# Side-chain edits in a minibinder for a CENP-V/GFA protein

The target is a CENP-V/GFA domain-containing protein from Onygenales.

Target sequence: MTSVPGKCHCGQIEWTVKLADQEKSHILCHCDACKIVNGGEFTLNQVIPEENFKLEKGEPSKYTYKGDSGNPVHCFFCPTCSTHIYHHQTALGPKYIIRTAALAGSKEWPVGAEIYCKDNLKWFPKIAETTFPAAPPS

Starting minibinder: GAEDEARRLYKAYKEKDSEETRKRLFDLAMRNGISESKAMAFAQLMLFFKTAEEAVRLFKRLLQ

Here is the predicted structure of the unmutated complex.
């Protein structure tokens, strides 16, 4: 496992995540919430235990909404530059959904899976071999 | 067989989510001829599953 640094666009929030080599990949999420909250066609994600995340500098703000299960989803982001850092989907227990775009070296990572493909924009192509209509295992 | 091993490794992962338990899931997929990208997906997506049978179902899907 190695510590991979992340930094928001303005630099005031810094964090590290511990990832094994086989975890250096993206999960694409196409859900409507991700597209609206983050402003794109998808979000880039990786899943880690809470203890593998460390806030190094600054303090994120939190936005909370109800996920599909009815349980809270807490989104953590930079209040100055709006960079999203991670989501805590409480239904998943003590795991964080880390936004990977801001992680050092992540431009070189492959896409491992696409989730919530039922919400794909009609023009968006298939990127990964492994796809799910909603959250796995659907 | 490999399905029984997937079940056992998922249960170990649920008991303790660690680099070792995640690596064992990845290595099982690789040993069974699953492509590296699919093996990454198998190990990445374990947190979404609630039962060992769900994990085994994905494992079987990736063997195809």
């Amino acid at each position: 496992m190695t510590s991979v640094p992340g930094k928001c666009h303005c630099g005031q929030i810094e964090w590290t995540v511990k990832l094994a080599d086989q975890e250096k990949s993206h999960i694409l999420c196409h859900c409507d919430a991700c597209k609206i909250v983050n402003g794109g066609e998808f979000t880039l994600n990786q899943v880690i235990p809470e203890e593998n995340f460390k806030l190094e500098k600054g303090e994120p703000s939190k936005y909370t909404y109800k996920g599909d299960s009815g349980n809270p989803v807490h989104c953590f982001f930079c209040p100055t530059c709006s960079t999203h850092i991670y989501h805590h989907q409480t239904a998943l227990g003590p795991k964080y959904i880390i936004r990977t775009a801001a992680l050092a070296g992540s431009k070189e990572w492959p896409v491992g899976a696409e989730i919530y493909c039922k919400d794909n924009l009609k023009w968006f192509p298939k990127i990964a071999e492994t796809t799910f209509p909603a959250a796995p295992p659907s | 067989g490999a399905e029984d091993e997937a079940r056992r490794l998922y249960k170990a992962y649920k008991e303790k989510d660690s680099e070792e338990t995640r690596k064992r899931l990845f290595d099982l997929a690789m040993r069974n001829g699953i492509s590296e990208s699919k093996a990454m997906a198998f190990a990445q997506l374990m947190l979404f599953f609630k039962t060992a049978e769900e994990a085994v179902r994905l494992f079987k899907r990736l063997l195809q």

The structures and outcomes below are all computed predictions, untested by experiment.

## Round 1: Does Leu62 to Ser match, exceed or fall short of the starting design?

It matches it in predicted binding. Leu62, in the binder's fourth helix, only grazes the target's Thr130, and serine finds no lasting partner, so there seems little to lose. The start remains the reference, the best design so far.

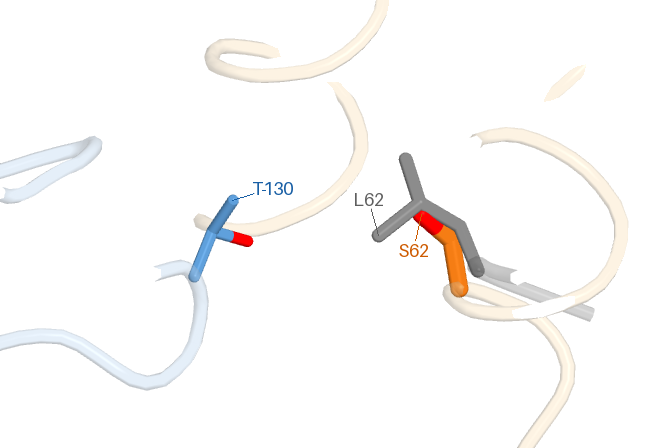
Leu62 to Ser, with the old side chain gray, the new one orange and target Thr130 blue. Dashes in these pictures mark polar contacts in a single prediction; some don't hold up in repeat predictions, and the text doesn't count them.

## Round 2: Is Phe48 to Thr beneficial for engaging the target?

No, it is predicted to be strongly detrimental. Phe48, in helix 3, rests against the target's Leu92 and Pro136. The threonine variant cannot be placed reliably, perhaps because a small polar group cannot cover that hydrophobic surface.

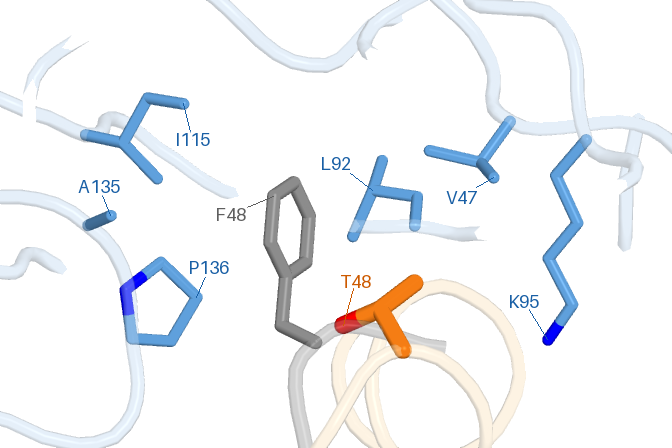
Phe48 to Thr, with target residues including Leu92 and Pro136.

## Round 3: Does Tyr13 to Trp make the association less stable?

No, modelled stability is about the same. In helix 1, tyrosine hydrogen-bonds to the target's Lys95, which tryptophan merely brushes. That bond appears dispensable.

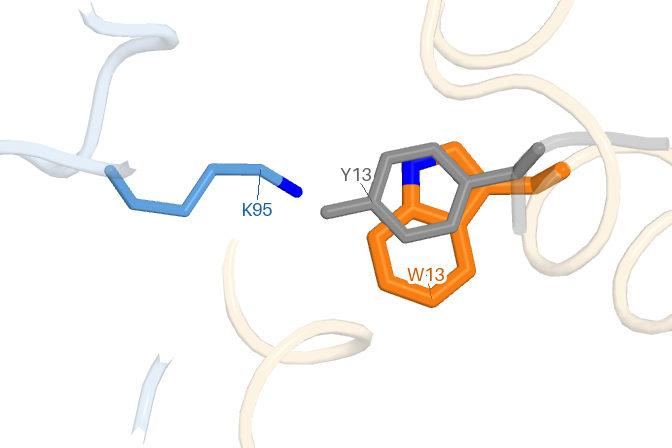
Tyr13 to Trp beside target Lys95.

## Round 4: How does Asp17 to Asn compare with the reference?

Its predicted binding falls short. Asp17, in a loop, forms a salt bridge with the target's Lys95. Asparagine keeps the size but drops the charge, and its binding arrangement is uncertain, suggesting that the charge matters.

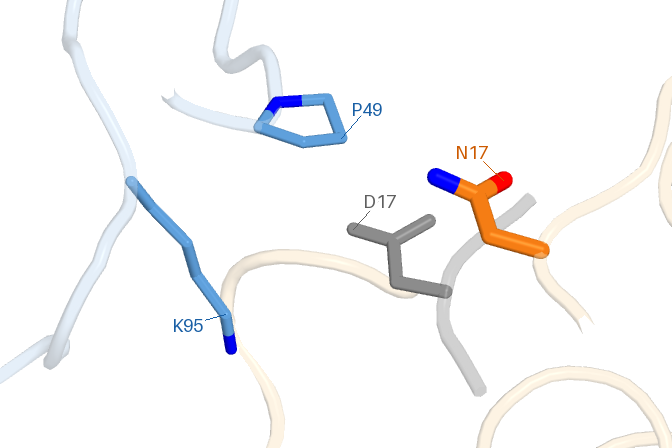
Asp17 to Asn near target Pro49 and Lys95.

## Round 5: Does Gln44 to Ser help the binder engage?

No, it is computed to be inconsequential. From helix 3, glutamine hydrogen-bonds to the target's Ser25 and lies against Ile27 and Gln46. Serine instead bonds to Gln46, while the binder's Arg22 gains a hydrogen bond to the target's Val47 backbone. The trades seem to balance.

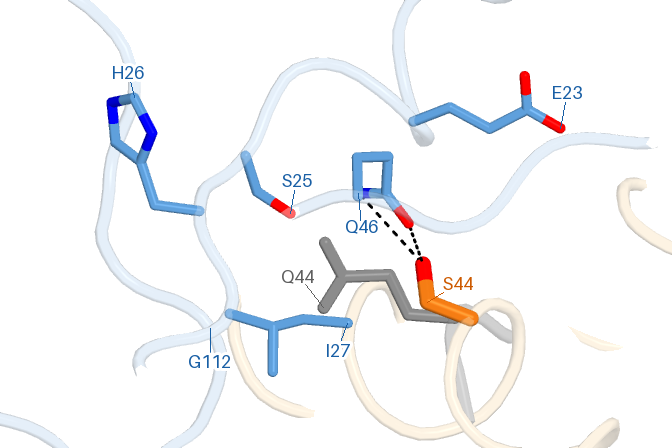
Gln44 to Ser among target residues including Ser25, Ile27 and Gln46.

## Round 6: Does Lys38 to Val destabilize the complex?

Yes, the predicted association is less stable. Lys38, in helix 3, lies against the target's Glu129. Short, neutral valine may forfeit a useful attraction, though the variant's placement is too doubtful to tell.

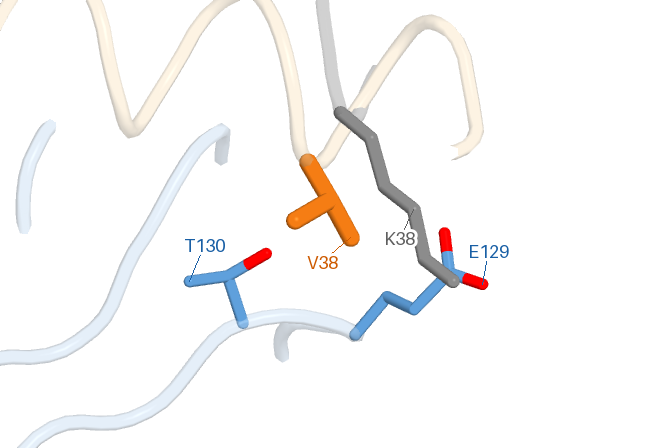
Lys38 to Val near target Glu129 and Thr130.

## Round 7: Does Leu47 to Pro match, beat or trail the reference?

It beats it in predicted binding by a wide margin and becomes the new reference. Leucine, late in helix 3, touches the target's Val47, Leu92 and Lys95; proline keeps Val47 and Lys95. The binder's Ala41 now meets target Gly112. Its Arg22 trades packing against target Glu23 for a hydrogen bond to the Val47 backbone, despite nearing the positive Lys95.

Proline often disrupts helices, but here a more compact residue may let the binder settle differently.

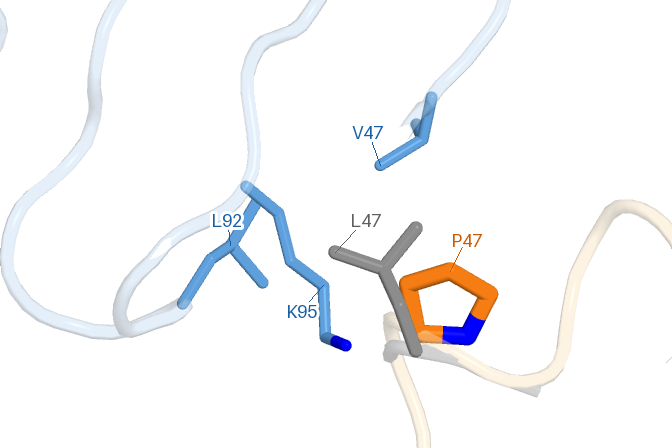
Leu47 to Pro against target Val47, Leu92 and Lys95.

## Round 8: Can Phe48 to His be considered beneficial?

No, the predicted harm is large. In the reference, Phe48 nestles against the target's Val47, Ile115 and Pro136. With histidine, no dependable bound arrangement emerges. Taken with threonine, this suggests a need for hydrophobic bulk that a polar ring cannot meet.

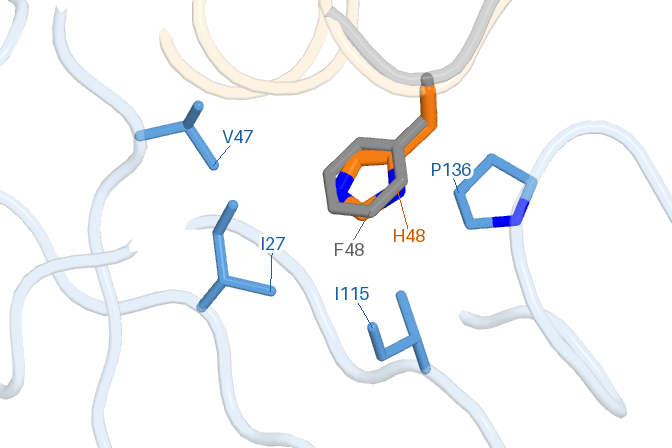
Phe48 to His with target Ile27, Val47, Ile115 and Pro136.

## Round 9: Does Pro47 to Asp loosen the association?

No, computed stability is about level, and proline stays. Aspartate gives up the target's Val47 but forms a salt bridge with Lys95, while the binder's Arg22 loses its backbone bond. Since two such different residues do equally well, shedding leucine's bulk may matter more than proline's ring.

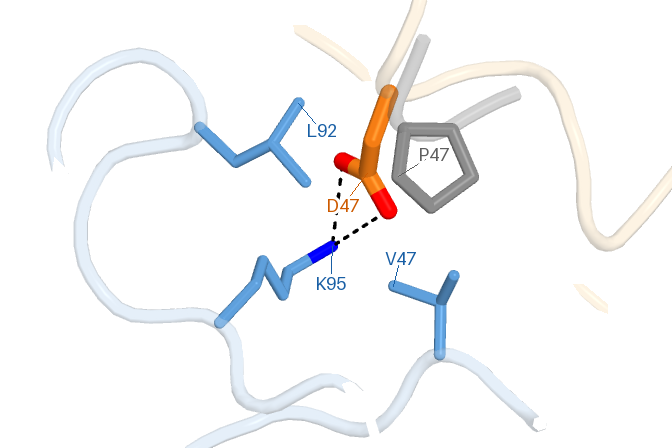
Pro47 to Asp beside target Val47, Leu92 and Lys95.

## Round 10: Where does Asp17 to Tyr stand against the reference?

It falls short in modelled binding. Tyrosine reaches the target's Met1 and Pro49 and hydrogen-bonds to Glu23, but the Lys95 salt bridge is gone. As with asparagine, the missing negative charge is a likely cause.

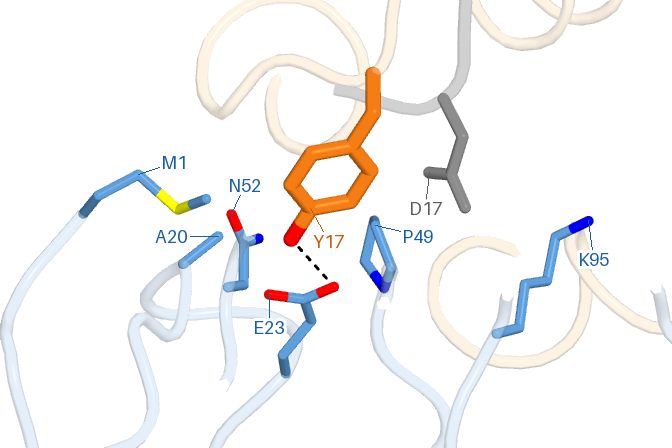
Asp17 to Tyr amid target residues including Met1, Glu23, Pro49 and Lys95.

## Round 11: Does Arg22 to Gly benefit binding?

No, it is expected to be very damaging. From helix 2, arginine makes a salt bridge with the target's Glu23 and bonds to the Val47 backbone. Glycine loses both and only skims target Gln22. Its flexibility may also weaken the helix.

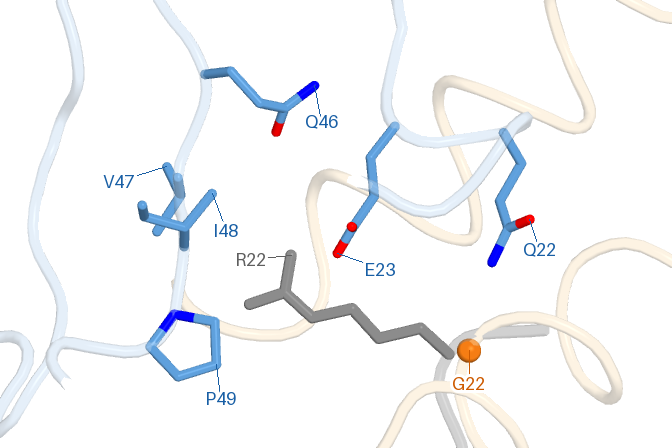
Arg22 to Gly, with target residues including Gln22, Glu23 and Val47.

## Round 12: Does Glu54 to Tyr make the complex less stable?

Yes, predicted stability drops. Either side chain touches the target's Pro137 from helix 4, so the local contact does not explain it. Losses elsewhere, at target Pro110, Gly112 and Ile115, may contribute.

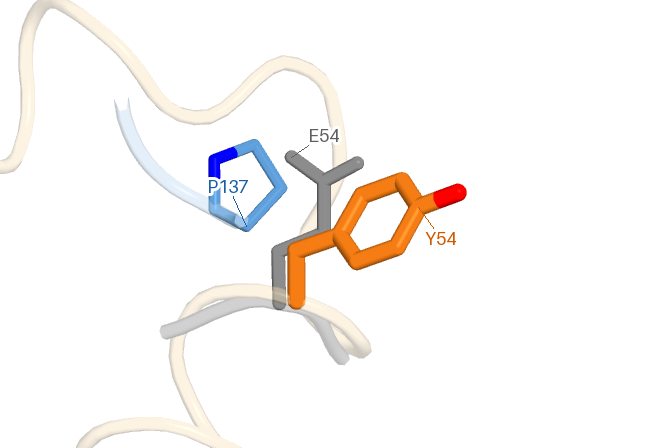
Glu54 to Tyr beside target Pro137.

## Round 13: Does Glu19 to Ser equal, exceed or lag the reference?

It exceeds it in predicted binding and is carried forward. In helix 2, glutamate touches the target's Met1 and Ala20 and bonds to the Met1 backbone. Serine still touches Met1, hydrogen-bonds to target Glu23 and makes a backbone hydrogen bond with Gln22. Removing a negative charge near Glu23 plausibly helps too.

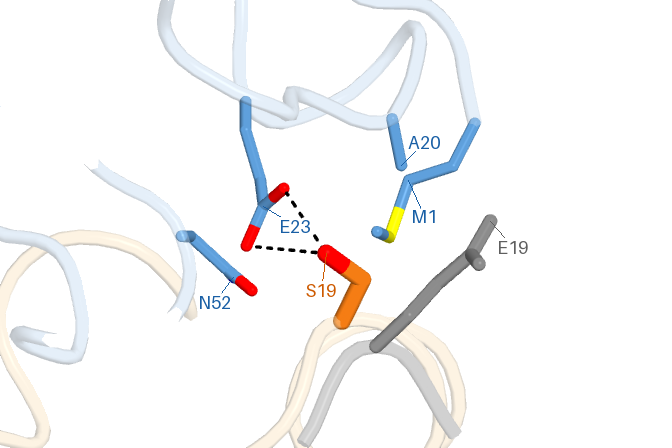
Glu19 to Ser near target Met1, Ala20, Glu23 and Asn52.

## Round 14: Is Phe26 to Tyr an advantage?

No, it makes little predicted difference. Both rings lean from helix 2 onto the target's Gln22, and the added hydroxyl picks up no hydrogen bond to the target.

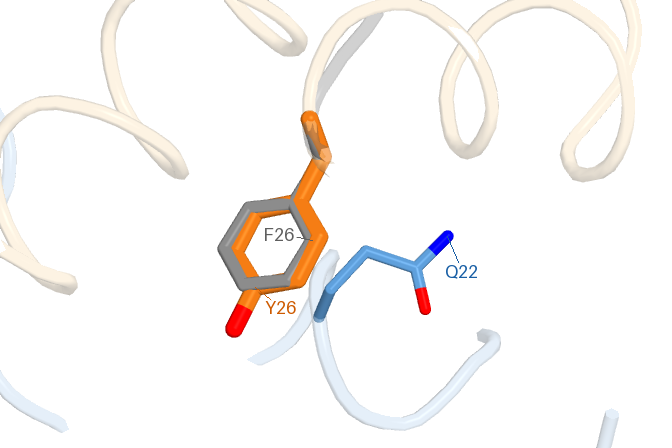
Phe26 to Tyr against target Gln22.

## Round 15: Does Gln44 to Arg weaken the association?

Yes, the modelled complex is much less stable. Arginine leaves the target's Ser25 and Ile27, gaining a salt bridge with Glu23 and hydrogen bonds to Gln46 and the Val47 backbone. These contacts alone do not explain the drop. Possibly it crowds the binder's Arg22, which also uses Glu23 and Val47.

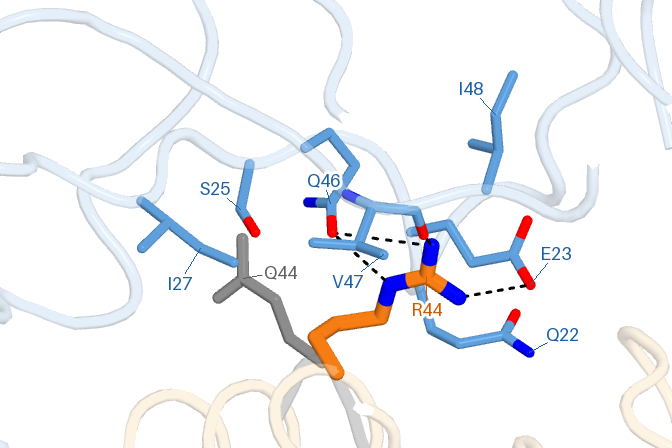
Gln44 to Arg among target residues including Glu23, Gln46 and Val47.

## Round 16: How does Gln44 to Asn measure up to the reference?

It surpasses it in computed binding and becomes the reference. One carbon shorter, asparagine stays against the target's Gln46 but swaps Ser25 and Ile27 for a hydrogen bond to the Gln22 backbone. Among other shifts, the binder's Leu45 and Phe48 gain target Pro136 and Leu92, respectively. Its Ser35 bonds to target Glu129 as Lys38 loses a salt bridge there.

Since serine brought no gain, the right reach probably matters more than smallness alone.

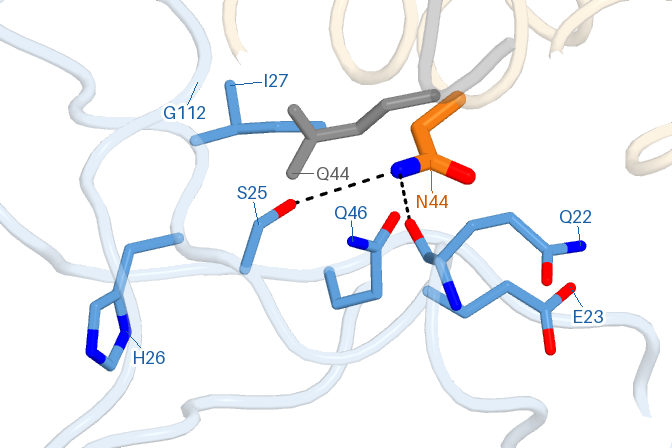
Gln44 to Asn, with target residues including Gln22, Ser25 and Gln46.

## Round 17: Does Ser19 to His cost the complex stability?

No, predicted stability barely moves, and serine stays. Histidine keeps the hydrogen bond to the target's Glu23 and spreads onto Lys18, Leu19 and Ala20. That may be offset by losing the backbone bond with target Gln22 and the salt bridge from binder Arg22 to Glu23.

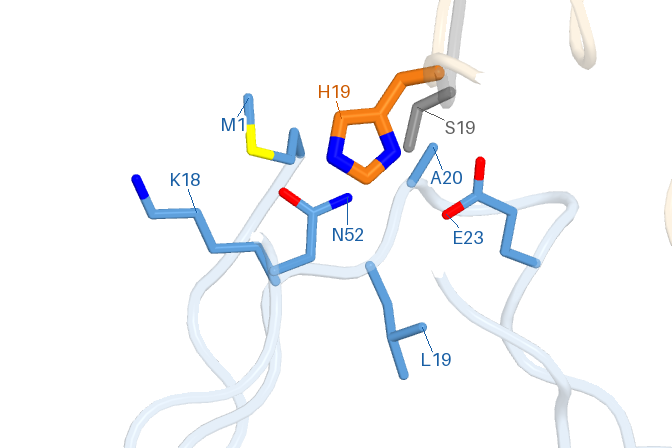
Ser19 to His amid target residues including Lys18, Leu19, Ala20 and Glu23.

## Round 18: Does Ser35 to His improve engagement?

No, it is predicted to be neutral. This loop position loses its hydrogen bond to the target's Glu129, and histidine holds no steady contact. The binder's Lys38 regains its salt bridge to Glu129, which may compensate.

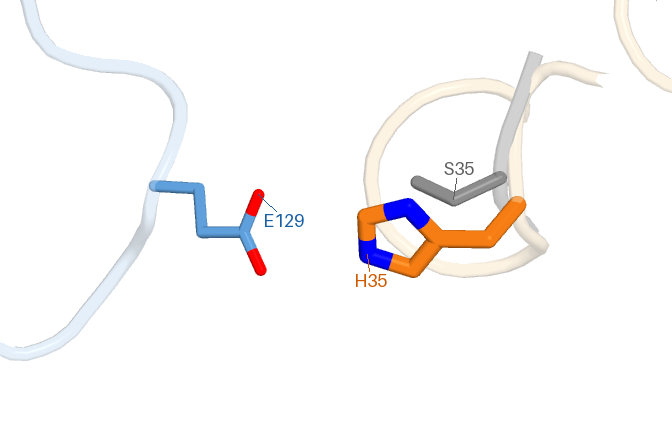
Ser35 to His near target Glu129.

## What this target wants from a binder

The best design comes from round 16 and combines Leu47 to Pro, Glu19 to Ser and Gln44 to Asn. Its interface is confidently modelled, and its predicted binding is far better than the start's.

Final sequence: GAEDEARRLYKAYKEKDSSETRKRLFDLAMRNGISESKAMAFANLMPFFKTAEEAVRLFKRLLQ

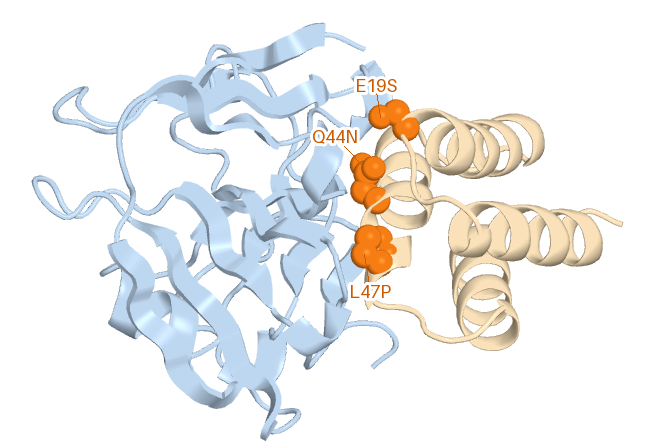
The final complex, with the target pale blue, the binder pale orange and the changed side chains as orange spheres.

The predictions favor a hydrophobic anchor supported by charge pairs. The binder's Phe48 covers the target's Val47, Leu92 and Pro136. Binder Arg22 and Asp17 pair with target Glu23 and Lys95, respectively, and binder Lys38 sits by target Glu129. They also favor compact proline or aspartate at binder position 47, asparagine's short amide at 44, and a hydrogen-bond partner for Glu23, such as serine or histidine, at 19.

On the binder, they disfavor smaller polar residues at 48, neutral ones at 17, glycine at 22, valine at 38, arginine at 44 and tyrosine in place of Glu54. Positions 13, 26, 35 and 62 each tolerate the one edit tried. Extra contacts alone are a poor guide to predicted binding: a side chain's charge and size also need to suit its neighbors.